Student: Which surface of the target, a bacterial gamma-glutamylcyclotransferase, does this minibinder cover?

The target sequence is: MADLLYFTFGSNMLQSQMRVRCPDARFRTTVRVDGYELCFPMISFTRGGMGVASIRHNKDAYVEGVVYEMTEDDFARMDRYENEGTKYRRANIKISGLEGVETYFSRLDDGHHYPPSEEYLNAVIQGATEHGLSEEYLQSLHQFRHKDGE

The starting binder is: DSEFQEKVEDLFDKFENELEEVILDRFESGEKDEEENEKFEKEVKKVIKKYSEKFMKLKEKNGLYEDAVKKFKNIIRVAEKFVKKHT

Tutor: A patch of loops, which the binder meets with helices 1 and 3. The target presents Ile43 through Gly49 at one spot, Asn83 through Lys87 at another, and Arg107 through Tyr114 at a third. Every structure and outcome here is computed, and no binding has been measured. Each variant is compared with the parent, the best design so far.

Student: After F27L, I75M and F82Y, how well does the binder bind?

Tutor: Probably better than before. On helix 1, Leu27 keeps the target's Leu108 and Asp110 but gives up Asp109. On helix 3, Met75 rests against target Phe45 and Thr46 as isoleucine does, while Tyr82 trades packing on target Tyr114 for a hydrogen bond to Asp110. The credit can't be divided, and all three edits enter the parent.

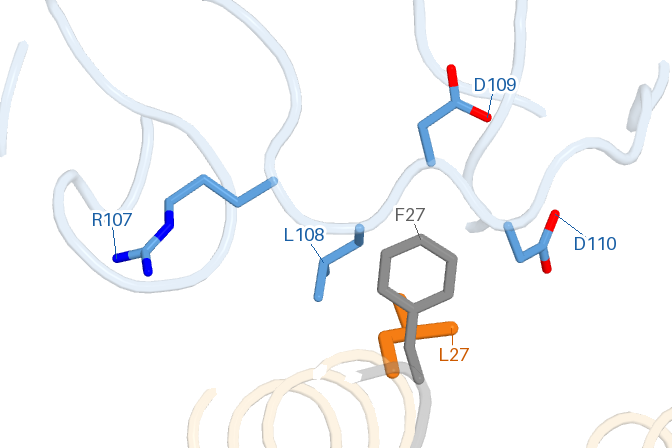
F27L beside target Arg107 through Asp110, with the old side chain gray, the new one orange and target residues blue. The close-ups each come from a single predicted structure, whose polar contacts are dashed; the text counts only contacts that most of the models share.

Student: Do E20D and Y51N cost us any binding?

Tutor: No, a gain is predicted, and both are carried forward. The shorter Asp20 keeps the salt bridge to target Lys87 and the contact with Leu108, but loses a hydrogen bond to Asn83. Binder position 51, on helix 2, has no lasting target contact either way. The contacts don't explain the gain.

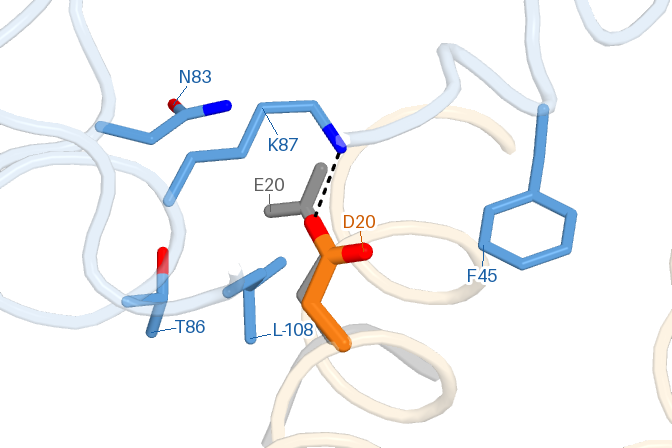
E20D near target Asn83, Lys87 and Leu108.

Student: What happens to affinity with F12Y, E21M and L24F?

Tutor: Predicted affinity holds steady, so the parent stays. Tyr12 only grazes target Thr46, Met21 keeps Thr86, and Phe24 lies against Arg107 and Leu108 just as leucine does. There seems to be room for a larger nonpolar group at 24.

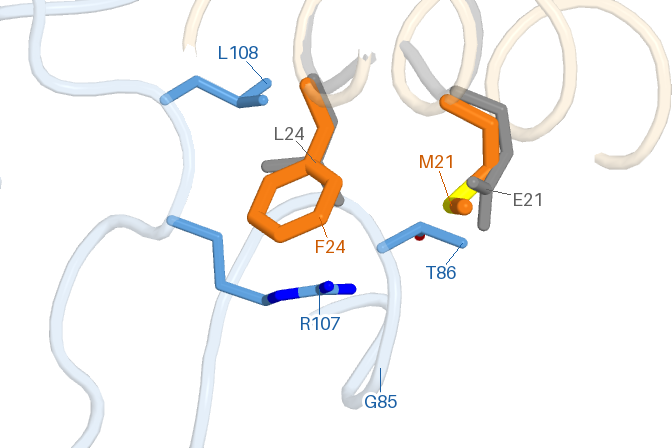
L24F and E21M with target Thr86, Arg107 and Leu108.

Student: How does the binder fare after N17K, R26P and K85A?

Tutor: Probably far less well. None of these positions has much target contact, yet binder Asp20 and Ile23 lose target Leu108, and Leu24 loses Arg107. Proline lacks the backbone NH a helix needs, so Pro26 may distort helix 1.

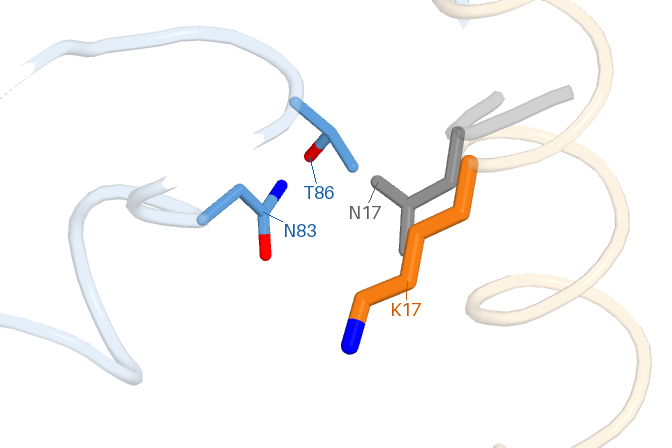
N17K near target Asn83 and Thr86.

Student: Is there a cost to F12L, L19M and I23M?

Tutor: Yes, a large predicted loss. Leu12 stays marginal, both methionines still reach target Phe45, and Met23 keeps Leu108. Such similar contacts explain little, though flexible methionines may fit the aromatic ring less snugly.

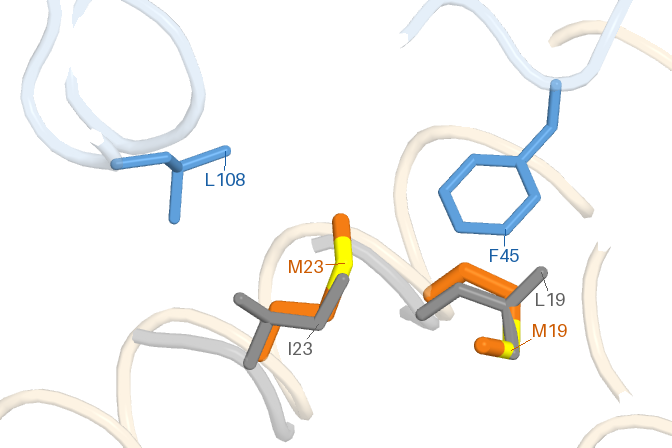
I23M and L19M with target Phe45 and Leu108.

Student: What do E16K and Y82W do to affinity?

Tutor: Predicted affinity falls sharply. Binder Glu16 hydrogen-bonds to the target's Phe45 backbone and Thr46, and pairs with Lys87. Lys16 merely touches Thr46, and binder Asp20 loses its salt bridge too. Trp82 keeps target Ile43 and forms hydrogen bonds to Asp110 and Tyr114, so the charge reversal is the likelier cause.

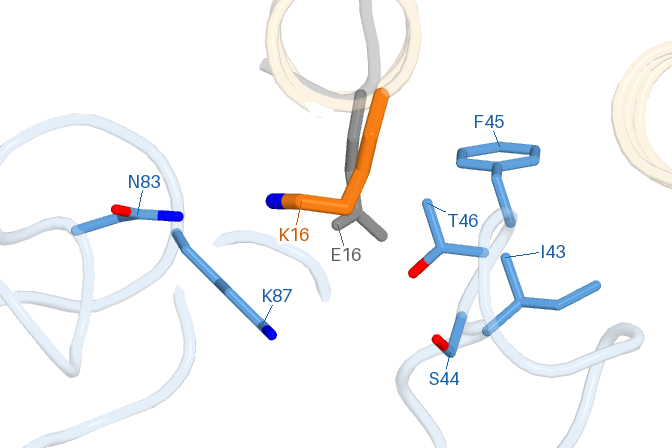
E16K beside target Phe45, Thr46 and Lys87.

Student: How well does it bind with D25E, L27K and S52T?

Tutor: Probably about as well as before, so the parent is unchanged. Lys27 stretches along target Arg107 through Asp110 and hydrogen-bonds to the Arg107 backbone, without a net benefit. Binder positions 25 and 52 stay clear of the target.

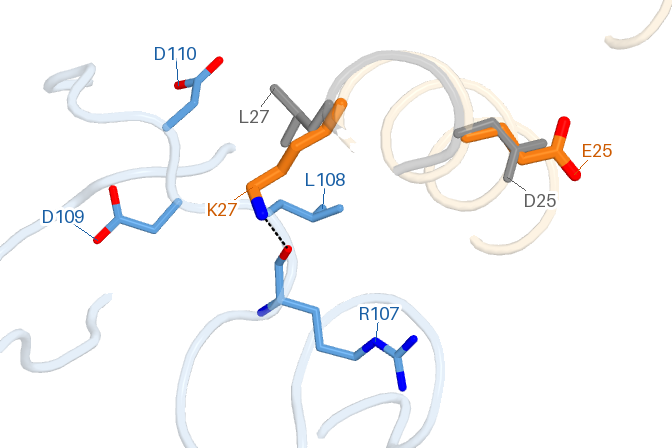
L27K and D25E near target Arg107 through Asp110.

Student: Do L19I, E28D and M75Q cost anything?

Tutor: Yes, the prediction is weaker binding. Ile19 keeps target Phe45, Gln75 keeps Phe45 and Thr46, and Asp28 gives up a faint contact with Arg107. A differently branched residue or a polar amide may suit Phe45 less well.

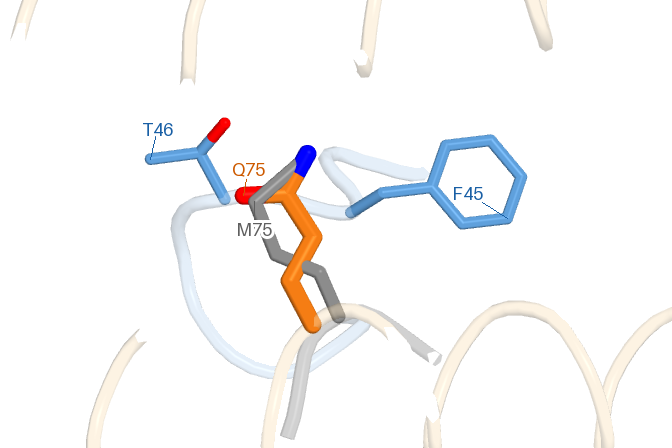
M75Q against target Phe45 and Thr46.

Student: Where does affinity go with L24I and K71Y?

Tutor: Steeply down, in the prediction. Ile24 retains target Arg107 and Leu108, while Tyr71, on helix 3, loses lysine's contact with Thr46. That loss could matter, as could isoleucine's shape, but the two aren't separated.

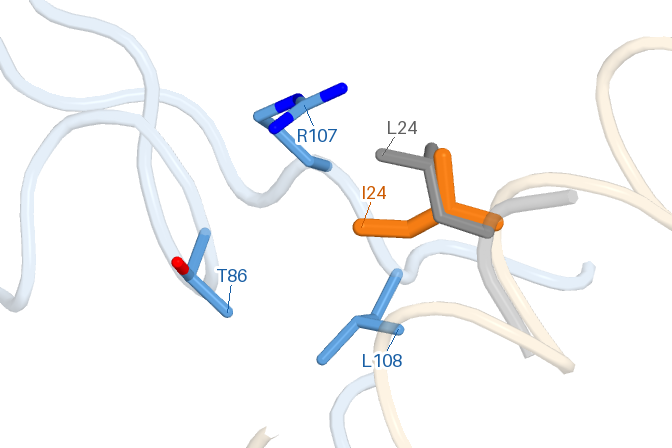
L24I with target Thr86, Arg107 and Leu108.

Student: How does it bind after E16R, L19E and I23D?

Tutor: Probably far worse, and no reliable placement emerges, so the new contacts are unknown. Plausibly, the two acids spoil the nonpolar cover over target Phe45, while Arg16 brings a like charge toward Lys87.

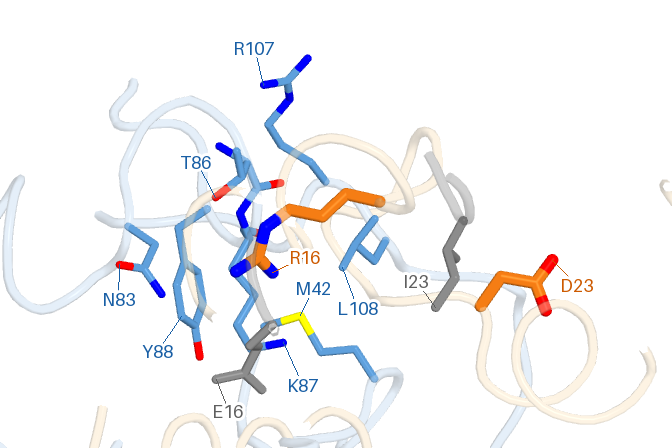
E16R and I23D overlaid on the parent's pose, near target Lys87, Arg107 and Leu108.

Student: Do we give up binding with E16D and L24Y?

Tutor: Yes, a loss is predicted. Asp16 keeps the salt bridge to target Lys87 and bonds to the Phe45 and Thr46 backbone, but no longer touches Ser44. Tyr24 keeps target Leu108 and loses Arg107. Since phenylalanine is tolerated at 24, the shorter acid or the added hydroxyl may be responsible.

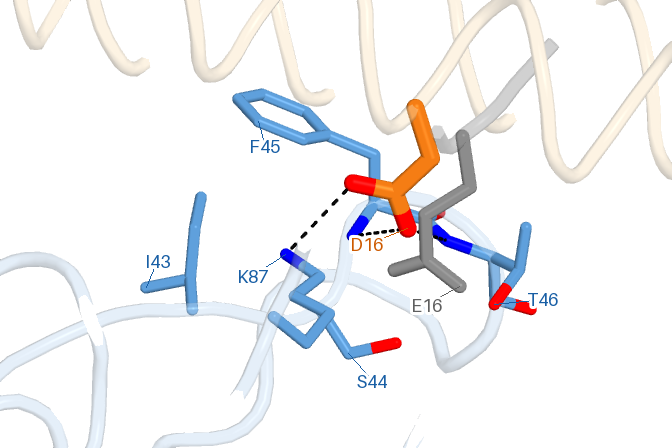
E16D with target Ser44, Phe45, Thr46 and Lys87.

Student: How does affinity respond to D20V, E21T and K71L?

Tutor: The computed affinity falls. Val20 touches target Met42, Thr86, Lys87 and Leu108 but cannot form the salt bridge. Thr21 and Leu71 only brush target Thr86 and Thr46, respectively. Extra packing apparently doesn't make up for these losses.

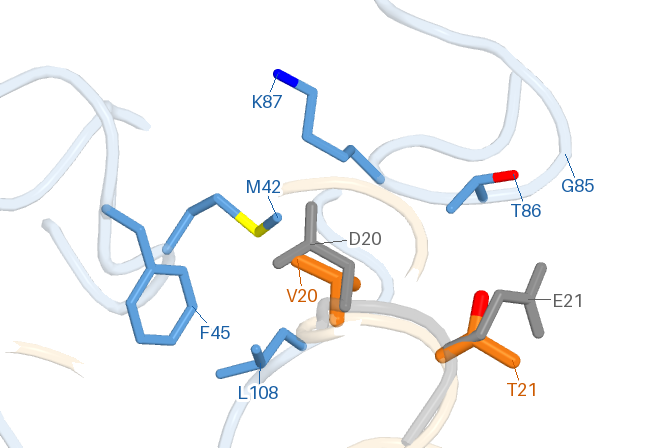
D20V and E21T near target Met42, Thr86, Lys87 and Leu108.

Student: How well does it bind after L24D and L27E?

Tutor: Probably much less well. Asp24 loses target Arg107 and scarcely reaches Leu108. Glu27 loses Leu108 and sits close to the negative Asp110. Lost nonpolar packing and charge repulsion could both contribute.

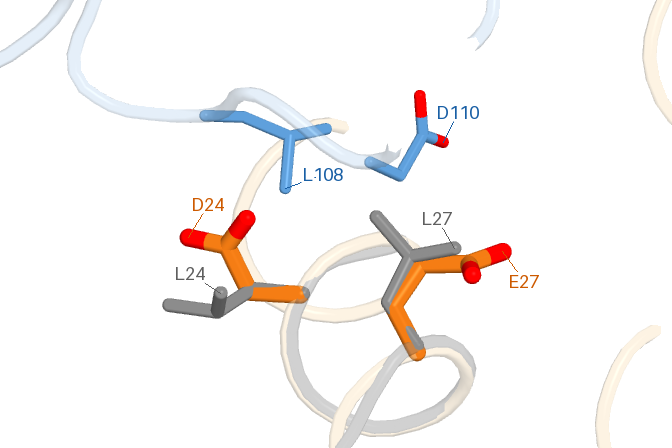
L27E and L24D near target Leu108 and Asp110, with the parent overlaid on the new pose.

Student: Is there a price for L19D, A79S and K85H?

Tutor: Yes, a heavy predicted loss, and the binder's position becomes uncertain. In the parent, Leu19 and Ala79 both contact target Phe45, while Lys85 only skims Tyr114. Making two of Phe45's neighbours polar is the likelier problem.

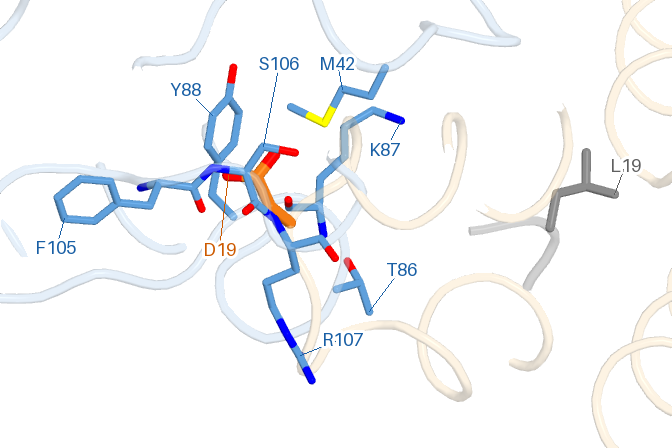
L19D overlaid on the parent's pose, with target Met42, Lys87, Tyr88 and Arg107.

Student: What happens to affinity with L27K, E41A and V78T?

Tutor: It is predicted to hold, and the parent stays. Lys27 again bonds to the target's Arg107 backbone, and Ala41, on helix 2, has no stable contact. Thr78, similar in shape to valine, keeps target Phe45 but loses Gly48 and Gly49, apparently at little cost.

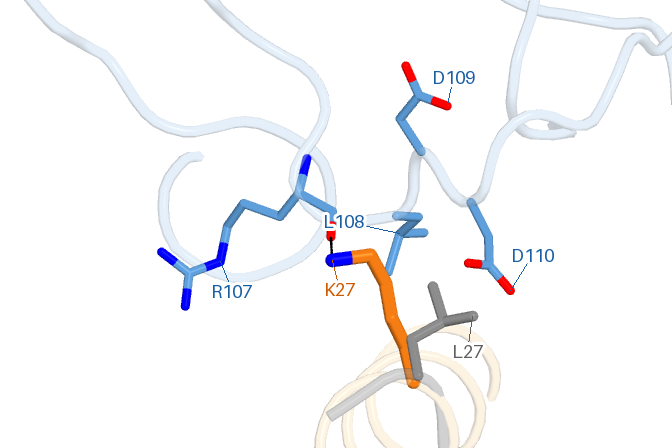
L27K alongside target Arg107 through Asp110.

Student: How does it do after L19K, D20F and Y82M?

Tutor: Probably far worse, with no trustworthy pose to inspect. The edits put a charge where leucine meets target Phe45, remove an acid paired with Lys87, and take away the ring against Ile43 and Tyr114. Any of these could matter.

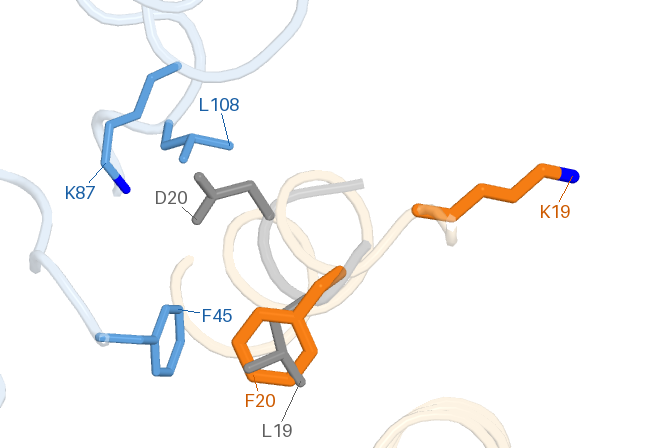
D20F and L19K overlaid on the parent's pose, near target Phe45, Lys87 and Leu108.

Student: Do N17D, A79S and Y82E cost us binding?

Tutor: Yes, a great deal in the prediction. Asp17 stays peripheral, and Ser79 nearly loses target Phe45. Glu82 hydrogen-bonds to target Tyr114, while binder His86 loses its own bond there. Glu82 also brings a charge against target Ile43 and Phe45, which probably suits them poorly.

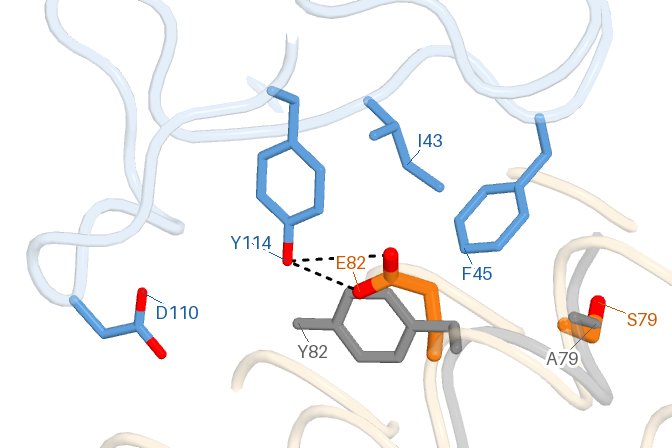
Y82E and A79S with target Ile43, Phe45, Asp110 and Tyr114.

Student: Which design comes out best overall?

Tutor: The one carrying F27L, I75M, F82Y, E20D and Y51N. It is predicted to bind far better than the start, with a confidently modelled interface.

Its sequence is: DSEFQEKVEDLFDKFENELDEVILDRLESGEKDEEENEKFEKEVKKVIKKNSEKFMKLKEKNGLYEDAVKKFKNMIRVAEKYVKKHT

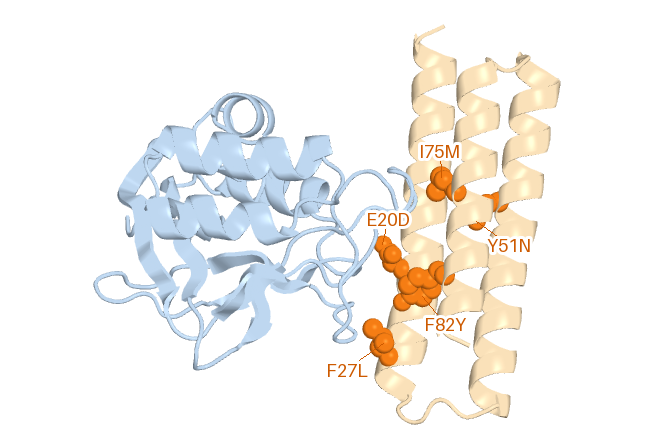
The final complex, with the target pale blue, the binder pale orange and side chains that differ from the start as orange spheres.

Student: So what does this target want from a binder?

Tutor: The predictions favor a nonpolar cradle for target Phe45, built from binder Leu19, Ile23, Met75, Val78 and Ala79, with threonine tolerated at 78. They favor two acids facing target Lys87: Asp20, and Glu16, which also hydrogen-bonds to the Phe45 loop. Against target Leu108, they accept leucine or phenylalanine at binder position 24, and leucine or lysine at 27. On helix 3, they favor keeping Lys71 against target Thr46, Tyr82 against Ile43 and Tyr114, and His86 bonded to Tyr114.

Because the edits come in groups, individual blame is inferred. Still, the predictions argue against a positive charge at binder position 16, charges at 19 or 23, losing the acid at 20, acids at 24, 27 or 82, serine at 79, and proline within helix 1. Even mild substitutions at 19 appear only in variants predicted to bind less well.